Q: The target is a putative bacterial pterin-4-alpha-carbinolamine dehydratase, with this sequence: MSPLSFQELESELKQLNGWTIENGKLHRAYQFPSFVEAFGFMSSLALVSEALGHHPEWFNVYNRVTIDLTTHDAGGITSKDIEWARKANQLEQFP

The starting antibody Fv is: VH: QVQLVQSGAEVKKPGSSVKVSCKASGYTLTDNYINWVRQAPGQGLEWMGRIDPFDDSTDYNGKFKGRVTITADKSTSTAYMELSSLRSEDTAVYYCARGDLNSHYFDYWGQGTLVTVSS VL: DIVMTQTPLSLPVTPGEPASISCRSSKSLEEGLGFLNLYWYLQKPGQSPQLLIYQLFLQFSGVPDRFSGSGSGTDFTLKISRVEAEDVGVYYCAQRRNNPWTFGGGTKVEIK

Modelled complex:
Amino acid sequence: MSPLSFQELESELKQLNGWTIENGKLHRAYQFPSFVEAFGFMSSLALVSEALGHHPEWFNVYNRVTIDLTTHDAGGITSKDIEWARKANQLEQFP
Amino acid sequence: QVQLVQSGAEVKKPGSSVKVSCKASGYTLTDNYINWVRQAPGQGLEWMGRIDPFDDSTDYNGKFKGRVTITADKSTSTAYMELSSLRSEDTAVYYCARGDLNSHYFDYWGQGTLVTVSS
Amino acid sequence: DIVMTQTPLSLPVTPGEPASISCRSSKSLEEGLGFLNLYWYLQKPGQSPQLLIYQLFLQFSGVPDRFSGSGSGTDFTLKISRVEAEDVGVYYCAQRRNNPWTFGGGTKVEIK
């Protein structure tokens, strides 16, 4: 699987509300009303990660969740990272 | 709606300090960075530093050599910037600006505070 | 520190015509897709700056589609496809590869 071209990445970023690029990885920081909501979000995405066979680099402190997505074997951002980010956007609407 | 309201204009003597306040409303202070940017008369913009009010972590422009201190008070939803050892070249309008945690852009800016340093 | 150089310094425009503002960095921003940390701000007369473009090409909420950003390496461009009277002011590019943020010197857009 190959990393997205710059033009493919540009197109995807324009449609991925809230996702950006940081240090070459697809990046998003979330702020939830509480720890329980942050943990519930992460728990739901843990299930998504297993179903997709693709896992984020992420960090949680209290109500903040920071997520980085990359495909290490490809050396960059691939459609797998984009798919995970789309699932995350869908899930954030149902805490 | 998000607002950043700054303290009023100040006139200072060289060698003194100034502390500018930035009161945030319409959002929770700990949800975003607060940045400080200044603009000398007729000049462009210069970033001074930021604070993450969530954990009070700060990041400063090294140009100021430790003369700038940025703090936040969560209980009053107010950020502060203190600039010490003032010089005439510190005469500028000082802005606070809310920084996005994710994309780091400055989406809301205060109205600016003119600080004049003259002997 | 990365120096951002804007040209032109002054840009007189005719309403309805396109306009283009150039911003050049003193160092290539390509490593780690660092050029995606490029921003455009507009400071209208007597106002605080306002965000137009972030991450090189993403339009901030409420910004008209006539504003677009592009570029790579050291060369970046803000385009206004059809200038309107409300577009007058000083435009600043800004970069955030590492601390500190640095801004271009500004481009004053005015109606001729």

A: Every structure and binding effect here is a prediction from modeling, not a measurement.

Q: Numbering sequentially along each chain, the first design is light L56F+F57M. Light Leu56 grazes target Phe6, while light Phe57 rests against target Phe6, Glu10, Leu13 and Lys14. Does predicted binding get worse or better?

A: Much worse, most likely, so the starting sequence remains the parent. No reliable bound arrangement emerges. Losing a broad aromatic contact with the target's helix could be responsible, as could added bulk at light 56, but the pair cannot be separated.

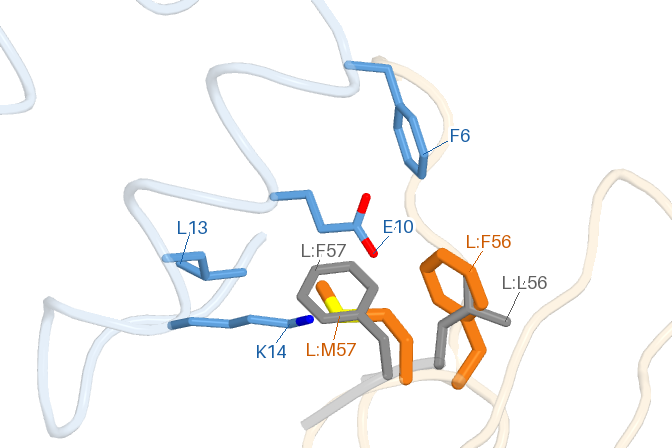
Light L56F+F57M beside target Phe6, Glu10, Leu13 and Lys14, with old side chains gray, new ones orange and target residues blue. In every panel, a dashed line is a polar contact in that particular model; only those that persist from model to model count as bonds in the text.

Q: Light L56I changes only that leucine at the edge of target Phe6. Is predicted binding diminished?

A: Yes, diminished. Light Ile56 makes no consistent target contact, and light Leu33 comes away from target Ile21. Isoleucine branches closer to the backbone than leucine, which may disturb how the neighboring loops sit.

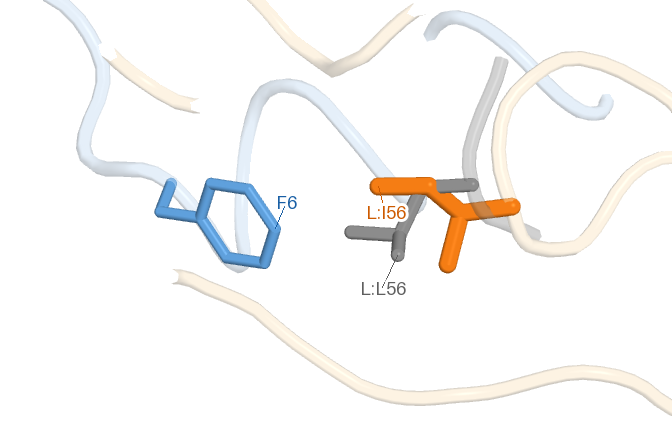
Light L56I near target Phe6.

Q: In light CDR1, Gly32 forms a backbone-to-backbone hydrogen bond with target Gly24. Any predicted binding penalty from light G32N?

A: None; it's a bonus, and this design becomes the parent sequence. Light Asn32 keeps the backbone bond and also leans against target Asn23, while light Gln55 gains a hydrogen bond to the backbone of target Ile21. A side chain here probably adds contact surface and may steady a loop that glycine leaves flexible.

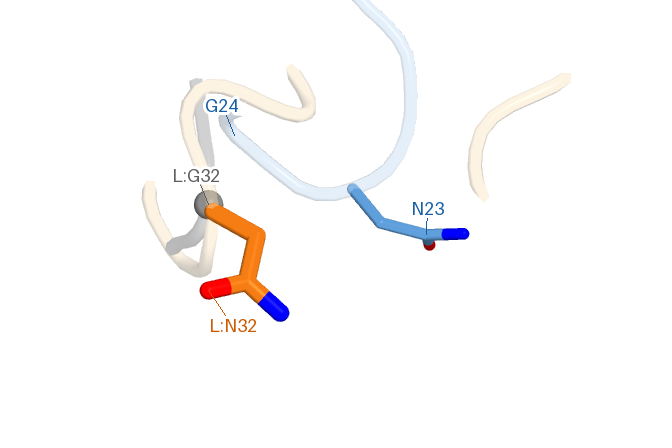
Light G32N with target Asn23 and Gly24.

Q: Heavy Asn102 hydrogen-bonds to the backbone of target Gly18 and Ala29 and touches target Arg28. Light Leu58 lies against target Lys14. Does heavy N102D + light L58K hold the target more tightly in the model?

A: Seemingly not; its predicted grip loosens greatly. Heavy Asp102 forms a salt bridge with target Arg28 and still bonds to Ala29, but no longer to Gly18. Light Lys58 shifts to target Leu13, bonding to its backbone and that of Trp19. Light Gln55 loses its bond to target Ile21, and light Phe57 leaves target Phe6. The new polar contacts may not repay the cost of stripping water from charged groups, though either mutation could be at fault.

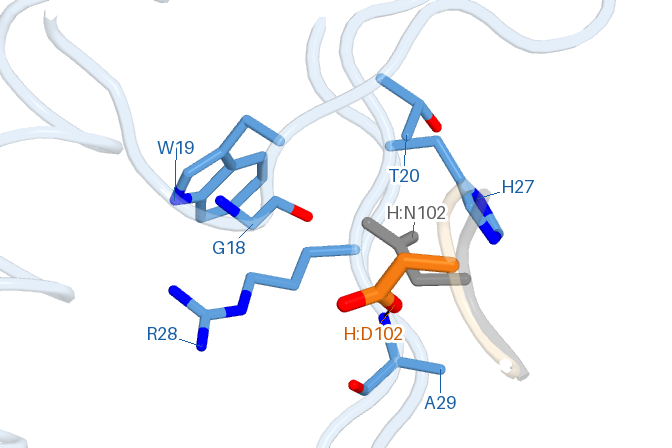
Heavy N102D among target Gly18, Thr20, Arg28 and Ala29.

Q: Heavy Thr30 bonds through its backbone to target Gln31 and Arg64, and light Asn32 meets target Asn23 and Gly24. Is predicted binding worse or better with heavy T30V + light N32K?

A: Most likely neither, so the parent sequence stays. Heavy Val30 retains the bond to target Arg64, though not to Gln31, and light Lys32 preserves the asparagine's contacts. Both positions work partly through their backbones, which may explain the tolerance.

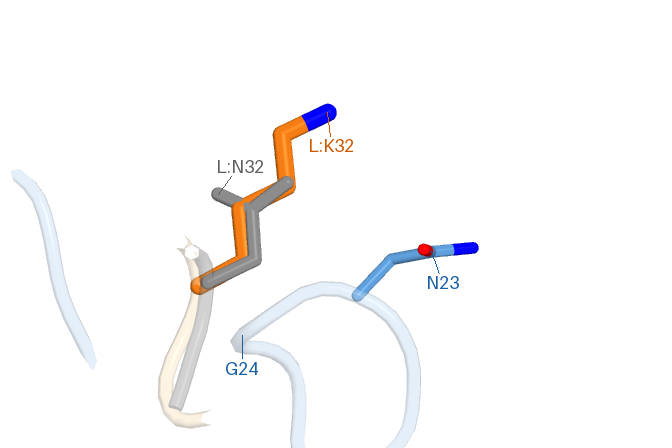
Light N32K with target Asn23 and Gly24.

Q: Light Phe35 sits against target Phe6. Is binding expected to be diminished by light F35L?

A: No, it is predicted to be about the same, and the mutation is not kept. Light Leu35 still reaches target Phe6, although light Phe57 no longer does. A nonpolar side chain seems sufficient at light 35, with no need for a ring.

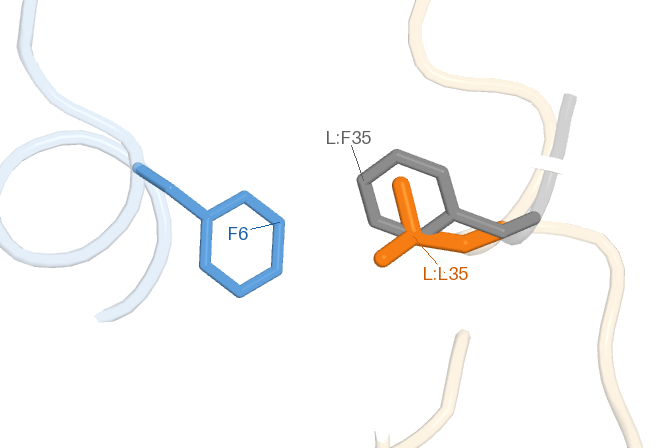
Light F35L beside target Phe6.

Q: Light L58Y replaces the leucine lying on target Lys14. Any binding penalty in the prediction?

A: Yes, a predicted penalty. Light Tyr58 trades that contact for a hydrogen bond to the backbone of target Leu13. Light Leu33 picks up target Leu9, but light Leu36 and Phe57 both leave target Phe6, and light Gln55 loses its bond to target Ile21. Leucine probably suits the nonpolar stem of the target's lysine, whereas the larger ring may nudge the light chain out of place.

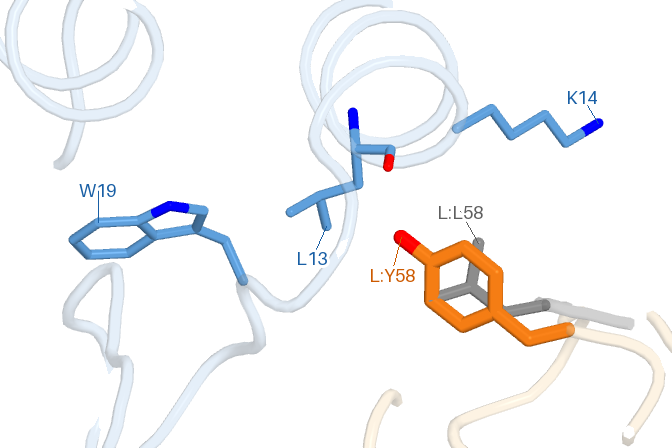
Light L58Y near target Leu13, Lys14 and Trp19.

Q: Light Leu33 nestles against target Ile21. Is light L33P predicted to hold on more tightly?

A: Seemingly not; its modeled grip loosens sharply. Light Pro33 only brushes target Leu9 and Ile21. Neighboring light Asn32 loses both target Asn23 and Gly24, and the light Gln55 bond to target Ile21 disappears. Proline has less reach and restricts the backbone, so it probably reshapes the loop as well as removing a hydrophobic contact.

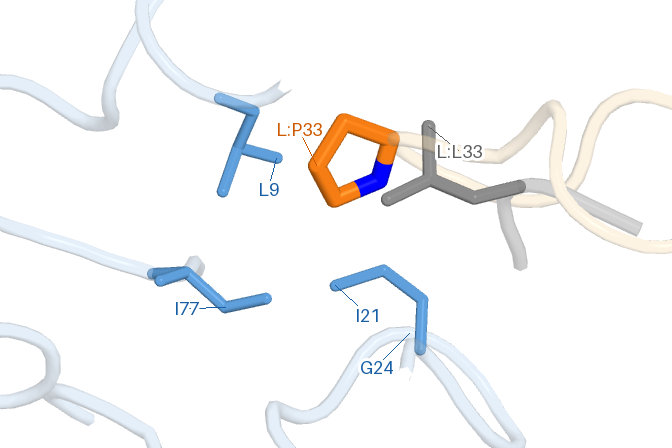
Light L33P with target Leu9, Ile21 and Gly24.

Q: Heavy Asp31 touches and hydrogen-bonds to target Gln31. Does heavy D31N make predicted binding worse or better?

A: Most likely neither, and the parent sequence is unchanged. Heavy Asn31 makes the same contacts. The target's glutamine is neutral and can bond with either side chain, so the charge appears dispensable.

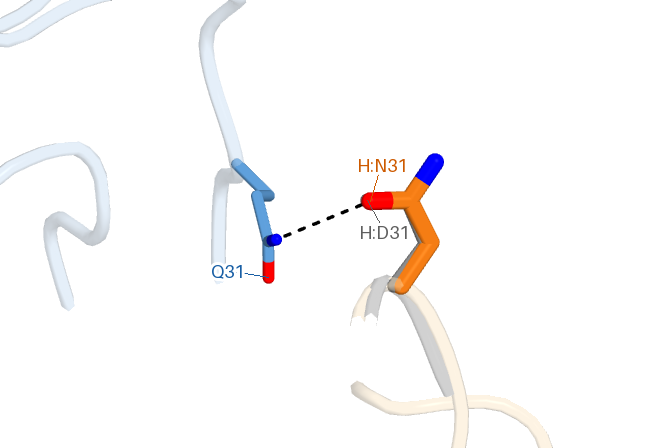
Heavy D31N beside target Gln31.

Q: Heavy Phe54 covers target Val61, Tyr62 and Arg64, and light Leu33 contacts target Ile21. Is computed binding diminished with heavy F54I + light L33N?

A: Yes, greatly diminished. The model finds no dependable placement for the antibody, so there are no new contacts to interpret. One mutation removes a flat ring and the other puts a polar group where a hydrophobic one sat; either or both could matter.

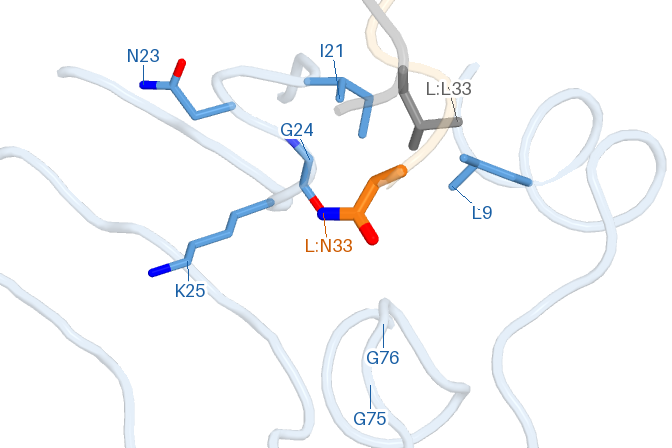
Light L33N, with the variant laid onto the parent's pose, near target Leu9, Ile21, Asn23 and Gly24.

Q: Light Phe57 spans target Phe6, Glu10, Leu13 and Lys14, and light Leu58 shares that lysine. Any predicted penalty from light F57Y+L58Q?

A: Yes, a penalty. Light Tyr57 retains only target Lys14, light Gln58 has no stable partner, and light Gln55 loses its bond to target Ile21. This helix face seems to prefer nonpolar side chains, though the hydroxyl and the amide are not tested separately.

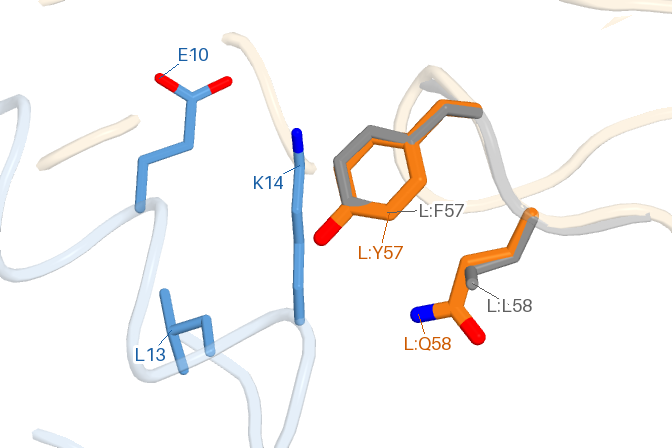
Light F57Y+L58Q, with the old binder laid onto the new pose, beside target Glu10, Leu13 and Lys14.

Q: Heavy Phe54 lies over target Val61, Tyr62 and Arg64, while heavy Ser103 just skims target Thr20. Does heavy F54D+S103L give a tighter modeled hold?

A: Seemingly not; the predicted hold is far looser. Heavy Asp54 forms a salt bridge with target Arg64 but gives up Val61 and Tyr62, and heavy Leu101 also leaves that arginine. Heavy Leu103 touches target Gly18, and light Gln55 switches its hydrogen bond from the target's Ile21 backbone to Thr20. A charge pair may be a poor substitute for the ring's coverage, but the added bulk at heavy 103 could also contribute.

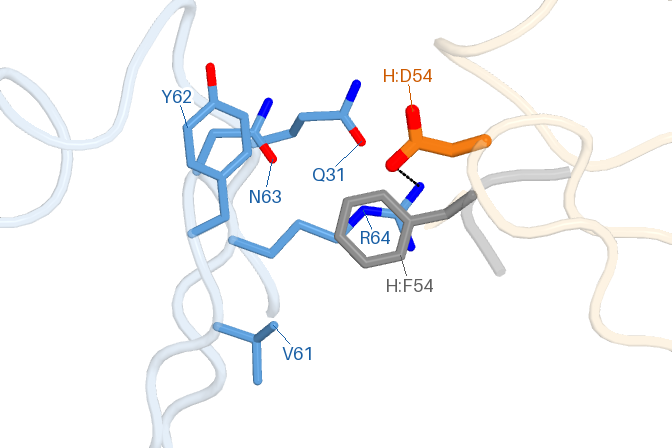
Heavy F54D with target Val61, Tyr62 and Arg64.

Q: Heavy S103V alters only the serine skimming target Thr20. Is binding predicted to get worse or better?

A: Far worse, most likely. Heavy Val103 presses against target Thr20, light Gln55 again switches from target Ile21 to Thr20, and light Leu36 loses target Phe6. With both valine and leucine, the contacts suggest that a larger nonpolar group here displaces the adjacent light chain.

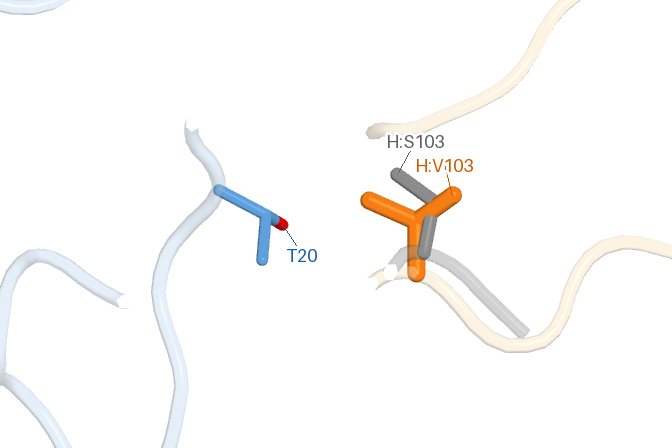
Heavy S103V beside target Thr20.

Q: Heavy Asn102 touches target Arg28 and bonds to the backbone of target Gly18 and Ala29; light Asn32 meets target Asn23 and Gly24. Is predicted binding diminished with heavy N102T + light N32L?

A: No; it is enhanced, and this becomes the parent sequence. Heavy Thr102 drops the bond to target Gly18, keeps the one to Ala29, and fits against Thr20, His27 and Arg28. Light Leu32 preserves the asparagine's contacts. Threonine's hydroxyl and methyl may suit these strands by combining bonding with close packing, but neither mutation can be credited alone.

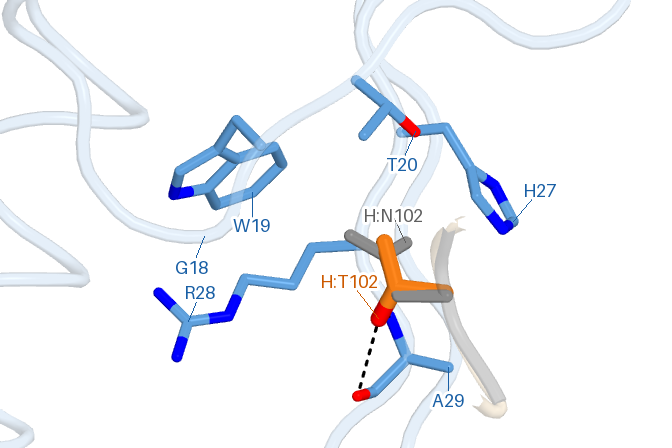
Heavy N102T among target Gly18, Thr20, His27, Arg28 and Ala29.

Q: Heavy Phe54 still covers target Val61, Tyr62 and Arg64, and light Leu33 still meets target Ile21. Any computed penalty from heavy F54Y + light L33P?

A: Yes, a penalty. Heavy Tyr54 rests on target Gln31 and Arg64 and hydrogen-bonds to Asn63 and the Val61 backbone. Light Pro33 merely grazes target Phe6. Light Leu32 moves from target Asn23 and Gly24 to Ile21, light Glu31 engages target Glu22 and Asn23, and light Leu36 leaves target Phe6. Proline probably distorts the loop as before, leaving the tyrosine's own effect unresolved.

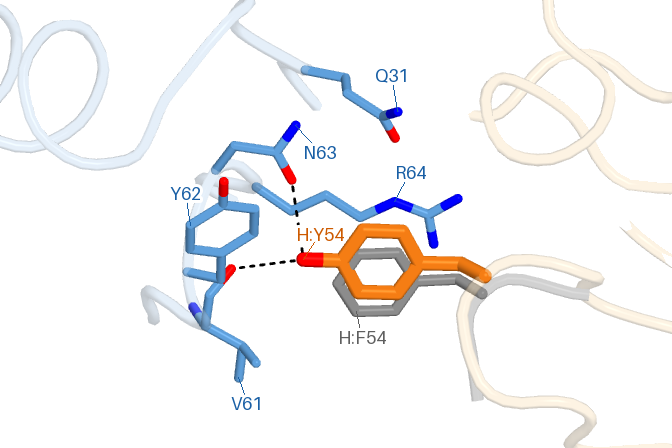
Heavy F54Y with target Gln31, Val61, Asn63 and Arg64.

Q: Which design is best overall?

A: The one carrying heavy N102T + light G32L, the latter reached through asparagine. It is predicted to bind far better than the start, with a confidently modeled interface. Its sequence is: VH: QVQLVQSGAEVKKPGSSVKVSCKASGYTLTDNYINWVRQAPGQGLEWMGRIDPFDDSTDYNGKFKGRVTITADKSTSTAYMELSSLRSEDTAVYYCARGDLTSHYFDYWGQGTLVTVSS VL: DIVMTQTPLSLPVTPGEPASISCRSSKSLEELLGFLNLYWYLQKPGQSPQLLIYQLFLQFSGVPDRFSGSGSGTDFTLKISRVEAEDVGVYYCAQRRNNPWTFGGGTKVEIK

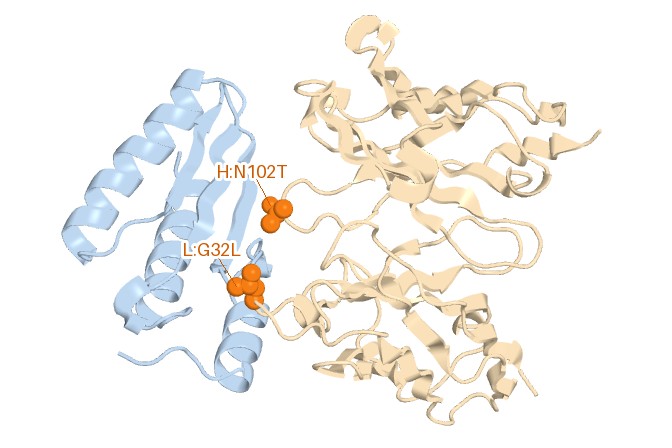
The final complex, with the target pale blue, the binder pale orange and side chains that differ from the start as orange spheres.

Q: What does this target want from a binder?

A: The predictions favor nonpolar light-chain contacts around target Phe6, Lys14 and Ile21: phenylalanine at light 57, leucine at 33, 36, 56 and 58, and phenylalanine or leucine at 35. Light 32 does best with a side chain touching target Asn23 while its backbone bonds to Gly24; asparagine, lysine and leucine all manage this.

On the heavy chain, they favor phenylalanine at 54, a small serine at 103, and threonine at 102, at least alongside light Leu32. Heavy 30 and 31 appear tolerant of similar residues. The best design also has salt bridges from heavy Asp52 to target Arg64 and from light Arg96 to target Glu22, plus the light Gln55 bond to target Ile21, though these positions are never varied.

The predictions argue against proline at light 33, isoleucine at light 56, tyrosine at light 58 and nonpolar bulk at heavy 103. They also discourage trading established packing for a new hydrogen bond or salt bridge.